# Mutating a minibinder against a Marinovum algicola nuclease

The starting design was a helical, 74-residue minibinder that sat with its second and third helices against a nuclease from Marinovum algicola. All structures and binding effects described here were inferred by computation, and none was measured.

Target sequence: MNARKTILMTALTLCAGLPVAAAETLRGEIWAYVHPDDGYAEALDSVRVADQRVRLANIDNVQMSDRDARRALRAIDNSIGGKPAVCRITHIDGKGRLNGTCKIGQWDVGDILVKAGYAFHR

Starting design: SELEEKVEKLTPEKAFDFQPDVNKEYEKLLAEGKQPPDTLEKNSNELAGMVILYAIGLATKKQLKKKLKKFLYG

This is the structural model for those sequences.
């Protein structure tokens, strides 16, 4: 008789609450993020490093026309595009996107975008 | 031009203040219609990028002035 079908809900969870993304560092050439499914204005909160989108956690979008946003993305590529960057991933958001901060040398990329008028500090 | 005079007085610490001036001049030159629109846009984007590079210490004022002249005069 198999009266003991106790489901073992043990610590096999392996601390599932441990945020893996918080320990992750991405290194590579930085580029403006452009994707066919995203409007240019929506793309301005992100960069591409190591072939992955990183949403910059320290900024929010500005209101901008698609034309102005396209020009801003081009200016980003013409300034910091191709430079080596280091991103520290702080979390994964509800849409599955990596969120973090990125640096080029001593410069925070979010700070650069805010100073350039392409973003607000969060 | 006014922008050429402004850039002579520019410093890296104030360089980001030049971006609105570039954008205003872009709209003016676009409306005047004396340069091909695609060329004007490309040169404006390169200038805006050079302003950022100058501001963060990765470009010289000479490089910035060269891009400004290309933007203004094609």
């Amino acid at each position: 008789m198999n009266a003991r079908k106790t489901i073992l809900m043990t610590a096999l969870t392996l601390c599932a609450g441990l945020p893996v993304a918080a320990a992750e560092t991405l290194r590579g050439e930085i580029w403006a993020y452009v994707h066919p499914d995203d409007g240019y204005a929506e793309a301005l909160d992100s960069v591409r490093v190591a072939d992955q989108r990183v949403r910059l956690a320290n900024i929010d979008n500005v209101q901008m026309s698609d034309r102005d946003a396209r020009r801003a993305l081009r200016a980003i590529d013409n300034s910091i595009g191709g430079k080596p960057a280091v991103c520290r991933i702080t979390h994964i958001d509800g849409k599955g996107r990596l969120n973090g901060t990125c640096k080029i040398g001593q410069w925070d990329v979010g700070d650069i975008l805010v100073k350039a008028g392409y973003a607000f500090h969060r | 031009s006014e922008l050429e005079e402004k850039v002579e007085k520019l410093t890296p610490e104030k360089a980001f203040d030049f971006q609105p001036d570039v954008n205003k001049e872009y709209e003016k030159l676009l409306a005047e219609g004396k340069q091909p629109p695609d060329t004007l846009e490309k040169n404006s984007n390169e200038l805006a990028g050079m302003v950022i590079l100058y501001a963060i210490g990765l470009a010289t004022k000479k490089q910035l002035k060269k891009k400004l002249k290309k933007f203004l005069y094609g």

At one end of the interface, binder residues Y26, E27, E41, S44 and N45 met an arginine-rich target helix carrying R67, R70, R71 and R74. At the other, binder F16, I52, L53 and I56 covered a more hydrophobic patch formed by target S79, W107, I112, K115 and A116, while binder L58 rested on target K83. Below, positions numbered 67 or higher are the target's, and lower ones are the binder's.

## Variant 1: Q19→T and I56→F

Pairing Q19→T in helix 2 with I56→F in helix 3 greatly reduced predicted binding. T19 lost glutamine's light contact with target A116 and Y118. F56 still lay against W107 and I112 and reached K115, but the backbone hydrogen bond to W107 disappeared, as did binder L58's contact with K83. The rigid ring may have displaced this end of the binder.

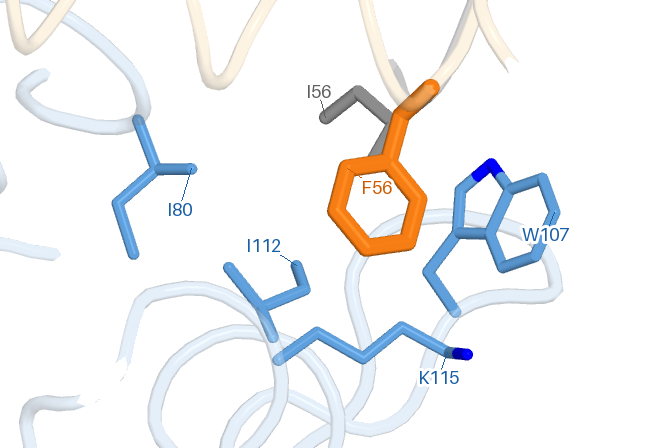
I56→F beside target I80, W107, I112 and K115, with the old side chain gray, the new one orange and target residues blue. Each close-up shows one of several predicted models, with close polar atoms joined by dashes; the discussion ignores those that don't recur across predictions.

## Variant 2: Q19→Y and I52→V

With Q19→Y and I52→V, predicted affinity was much lower than for the starting design. The complex could not be modelled reliably, leaving the new contacts unknown. Shortening I52 on helix 3 may have loosened its fit against target S79 and A116, or tyrosine may have crowded Y118.

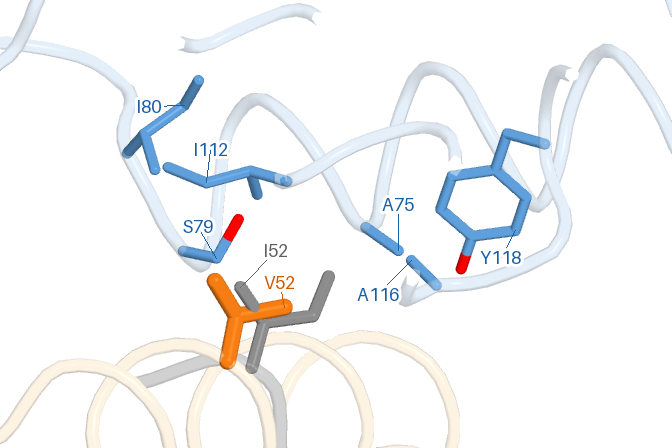
I52→V among target residues including S79, A116 and Y118.

## Variant 3: A55→Y and I56→V

The neighboring helix 3 mutations A55→Y and I56→V sharply reduced predicted binding. A55 had only grazed target W107, whereas Y55 leaned on K115. The smaller V56 still touched W107 and I112, but without the backbone hydrogen bond, suggesting a poorer fit in this patch.

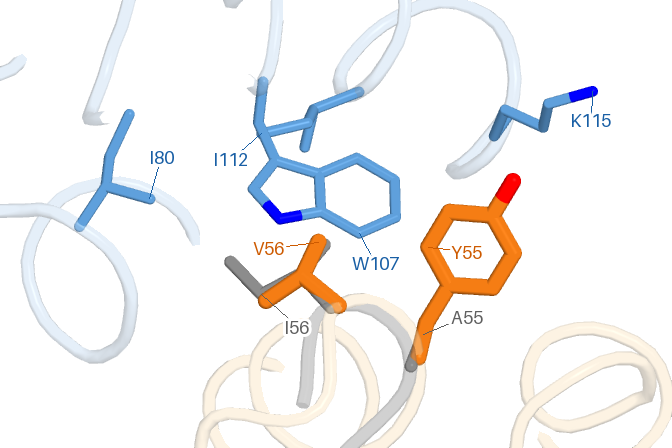
A55→Y and I56→V with target I80, W107, I112 and K115.

## Variant 4: Y26→Q and E46→H

Predicted affinity was far lower after Y26→Q in helix 2 and E46→H in helix 3. Y26 had rested against target R71, while E46 had only brushed N78. Aromatic rings make good partners for arginine's flat guanidinium group, so losing one could have been costly, but no dependable pose emerged to support that.

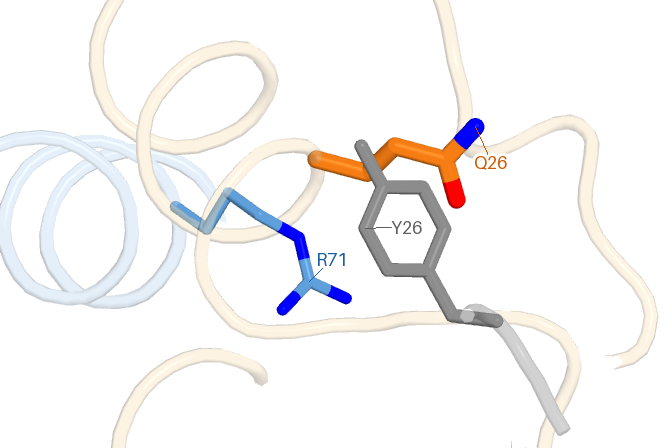
Y26→Q near target R71, with the variant laid onto the earlier design's pose.

## Variant 5: N45→D and I56→M

Combining N45→D and I56→M, both in helix 3, improved predicted binding. D45 kept asparagine's packing against target R71 and R74, and its negative charge added salt bridges to both. The longer, flexible M56 retained the W107 and I112 contacts, including the backbone hydrogen bond, and also reached I80. Either mutation could explain the gain, and both were carried into the working design.

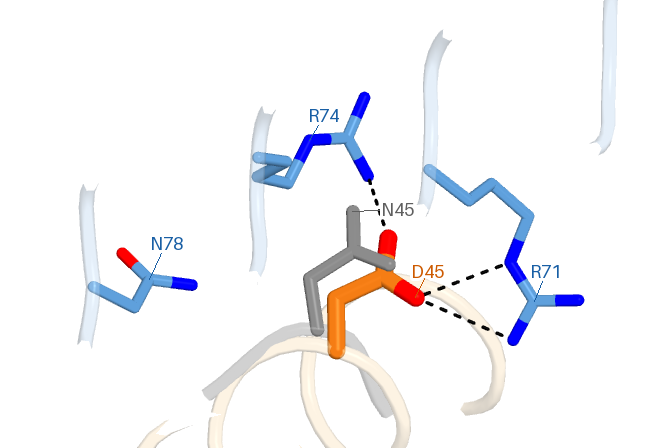
N45→D with target R71, R74 and N78.

## Variant 6: Y26→K and A55→V

Against this new working design, Y26→K and A55→V gave much lower predicted affinity. Y26 had been hydrogen-bonded to target R67 as well as touching R71, and A55 had sat at the edge of W107. The variant's placement was uncertain, though lysine might have been repelled by the arginines, and valine favors helices less than alanine does.

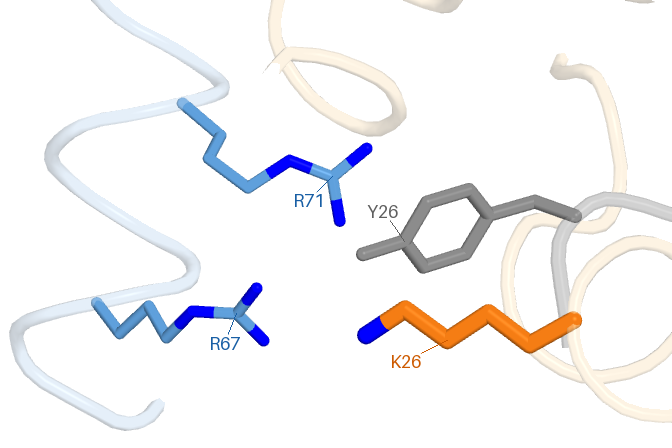
Y26→K near target R67 and R71, with the variant superimposed on the earlier design's pose.

## Variant 7: Y26→F and M56→Q

Predicted binding was strongly reduced by Y26→F together with M56→Q. With no trustworthy pose, any explanation rests on chemistry. Phenylalanine lacked the hydroxyl that could bond to target R67, while glutamine put a polar amide where methionine had met the hydrophobic I80, W107 and I112.

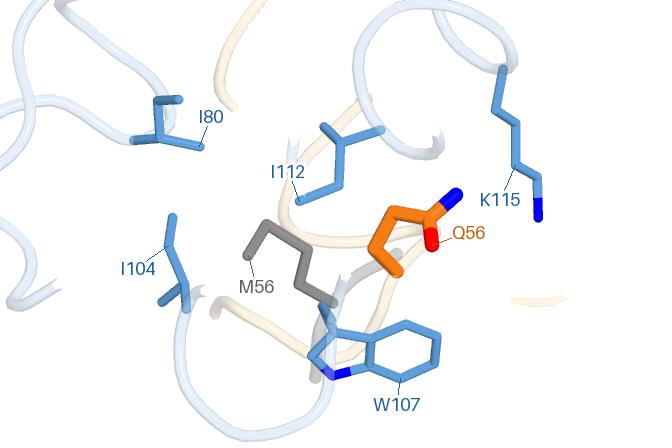
M56→Q among target residues including I80, W107 and I112.

## Variant 8: F16→A and L58→K

F16→A in helix 2 and L58→K in the loop after helix 3 left predicted affinity far lower. The packing of F16 against target K115 and A116 gave way to a lone backbone hydrogen bond with K115. K58 left K83, perhaps through charge repulsion, and merely skimmed W107. Binder Q19 and N23 gained contacts, but several to target R67 and R71 vanished, suggesting that the binder had shifted.

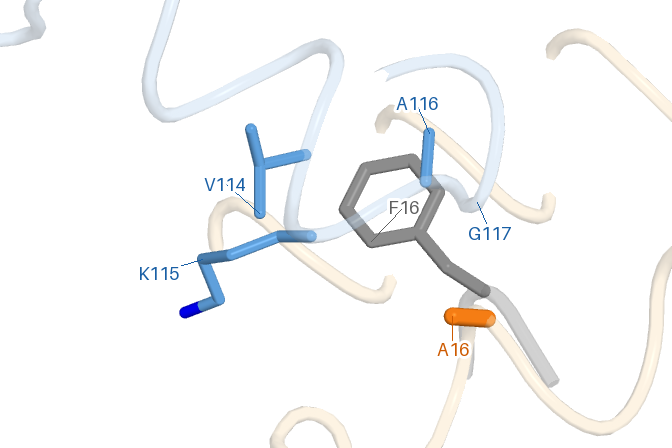
F16→A beside target K115 and A116, with the old binder laid onto the new pose.

## Variant 9: A48→F and L58→E

Introducing A48→F in helix 3 along with L58→E reduced predicted binding. Like alanine, F48 made only glancing contact with target A75 and Y118, now also with R71. E58 replaced packing against K83 with a salt bridge, and further contacts appeared elsewhere. The contacts do not explain the decline.

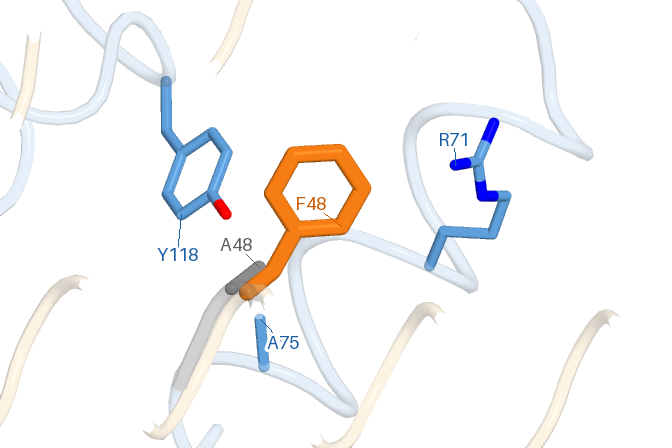
A48→F with target R71, A75 and Y118.

## Variant 10: D45→E and A48→F

When D45→E accompanied A48→F, predicted binding was greatly reduced. The longer E45 formed a salt bridge with target R70 in place of those with R71 and R74, and F48 again found little to hold. Binder N23 and E27 gained arginine contacts, while Y26 lost its hydrogen bond to R67. Both F48 variants fared poorly, hinting that bulk was unwelcome there, though neither isolated it.

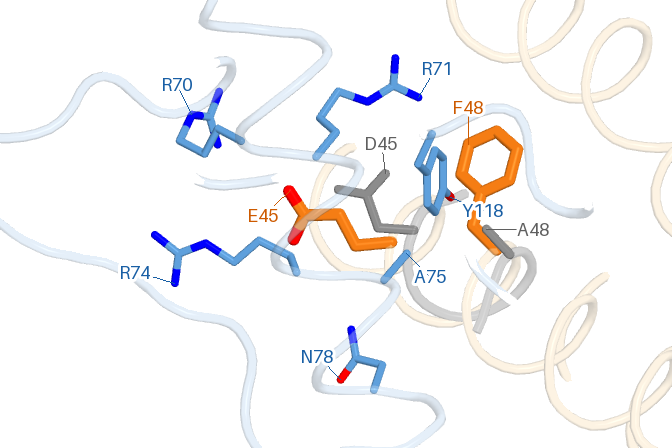
D45→E and A48→F with target R70, R71, R74, A75, N78 and Y118.

## Variant 11: Y26→F and L58→Q

Predicted affinity was higher with Y26→F and L58→Q, and both joined the working design. F26 stayed against target R71 but gave up the hydrogen bond to R67, which now formed a salt bridge with binder E27. Q58 hydrogen-bonded to K83, its neutral amide suiting the lysine's charged tip. Since F26 was tolerated here, M56→Q became the likelier cause of the loss in variant 7.

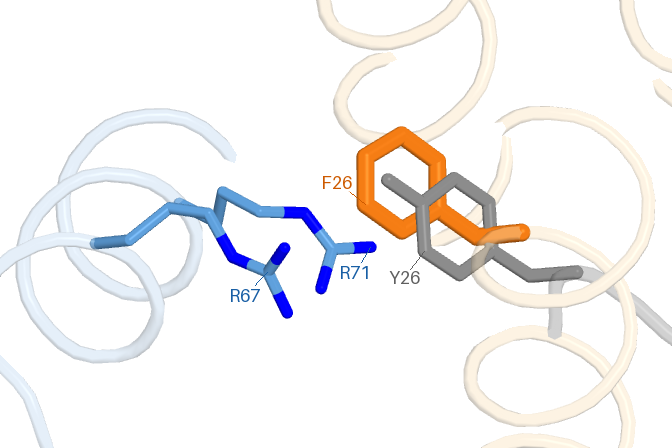
Y26→F with target R67 and R71.

## Variant 12: D45→V and K62→E

D45→V, together with K62→E in helix 4, improved predicted binding, and the working design took on both. V45 gave up the salt bridges to target R71 and R74 and a backbone hydrogen bond to N78, yet still nestled against both arginines. Binder F26 also gained contact with R67.

Valine may have suited the arginines' hydrocarbon stems. Position 62 made no lasting target contact before or after, though a negative charge could have helped at a distance from this basic surface. The two effects could not be separated.

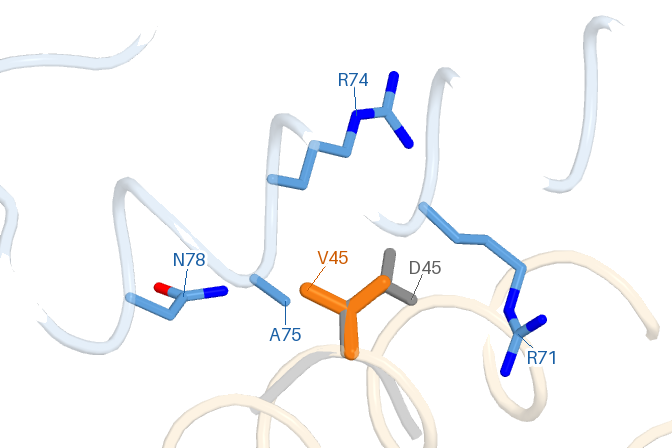
D45→V with target R71, R74, A75 and N78.

## Variant 13: V45→N and M56→I

Restoring two starting residues through V45→N and M56→I made predicted affinity much lower. N45 touched the same arginines as valine, but binder E41 lost its salt bridge to target R74. I56 made a backbone hydrogen bond to W107, which methionine by then lacked, yet fell short of I80. That bond was evidently not enough to compensate.

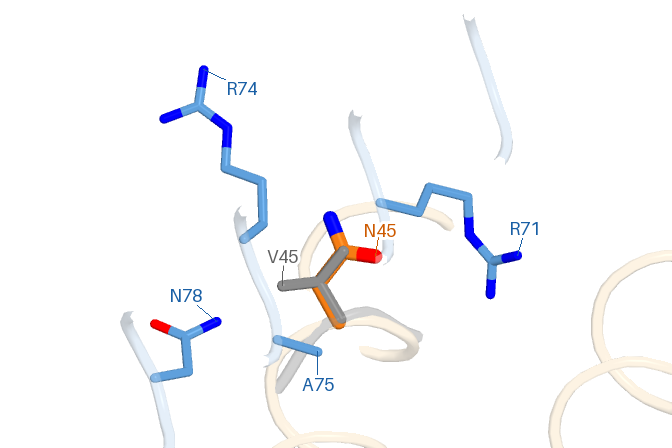
V45→N with target R71, R74, A75 and N78.

## Variant 14: F16→M and E46→S

A large reduction in predicted binding followed F16→M and E46→S. M16 touched target K115 and bonded to its backbone but lost A116, while S46, like glutamate, hardly met N78. Despite some new packing elsewhere, binder Q58 lost its hydrogen bond to K83. As in variant 8, removing the ring may have changed how the binder sat.

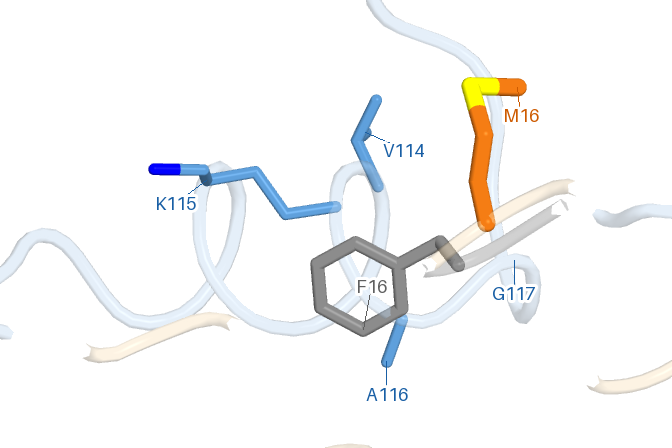
F16→M beside target K115 and A116, with the old binder superimposed on the new pose.

## Variant 15: S44→W and A55→R

The helix 3 pair S44→W and A55→R gave far lower predicted affinity. W44 traded serine's hydrogen bond to target R71 for packing, and R55 lay more fully against W107 than alanine had. Binder N23 lost its hydrogen bond to R71, and F26 and E27 lost their contacts with R67. Tryptophan's bulk plausibly disturbed this network, although added positive charge could also have hurt.

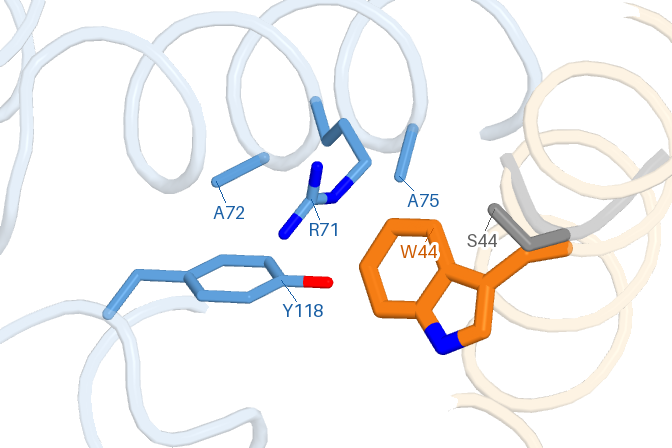
S44→W with target R71, A72, A75 and Y118.

## Variant 16: E27→D and E46→I

Predicted binding was reduced with E27→D in helix 2 and E46→I. The shorter D27 kept the salt bridge to target R67 and no longer sat close to the like-charged D68, while I46 remained on the fringe of N78. These contacts offer no clear reason for the loss.

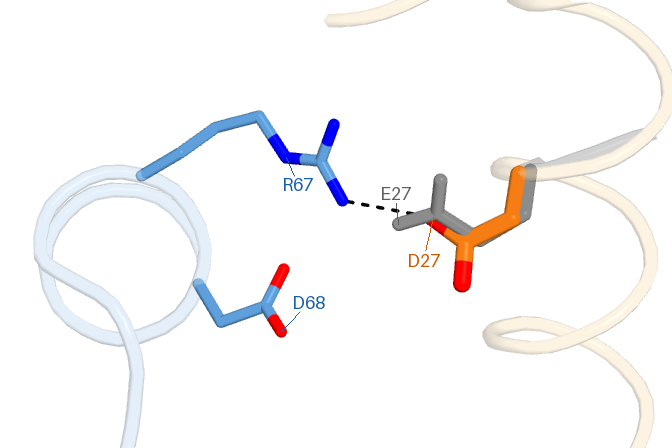
E27→D with target R67 and D68.

## The resulting design

Variant 12 was the best overall, with predicted binding greatly improved over the start. It carried Y26→F, N45→V, I56→M, L58→Q and K62→E, and its interface was modelled with confidence.

Final sequence: SELEEKVEKLTPEKAFDFQPDVNKEFEKLLAEGKQPPDTLEKNSVELAGMVILYAMGQATKEQLKKKLKKFLYG

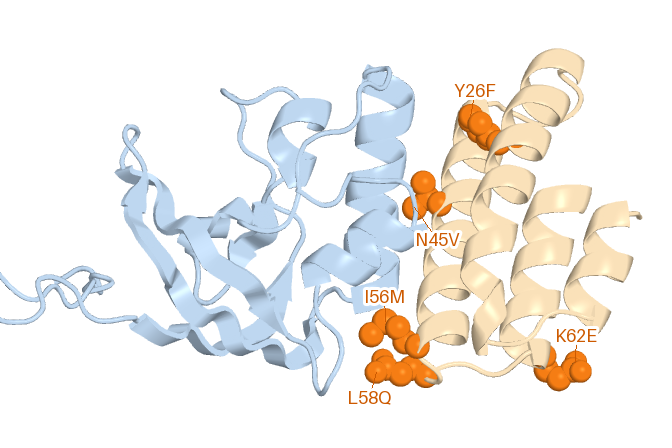
The whole final complex, with the target pale blue, the binder pale orange and side chains that differ from the start as orange spheres.

## What this target wants from a binder

Because mutations came in pairs, preferences at single positions remain inferences. On the hydrophobic patch, the predictions favor an aromatic F16 against target K115 and A116, aliphatic I52 and L53 over S79, and a flexible, nonpolar M56 spanning I80, W107 and I112. Nearby, they favor a neutral hydrogen-bonding Q58 for target K83.

Along the arginine-rich helix, the predictions favor a mix of packing and polar contacts. Binder F26 and V45 supply nonpolar surfaces, E27 and E41 form salt bridges with target R67, R70 and R74, and N23 and S44 hydrogen-bond to R71.

The predictions argue against removing the rings at binder positions 16 and 26, adding bulk at 44, 48 or 55, replacing M56 with a polar or shorter side chain, and placing positive charges beside the target's arginines and lysines.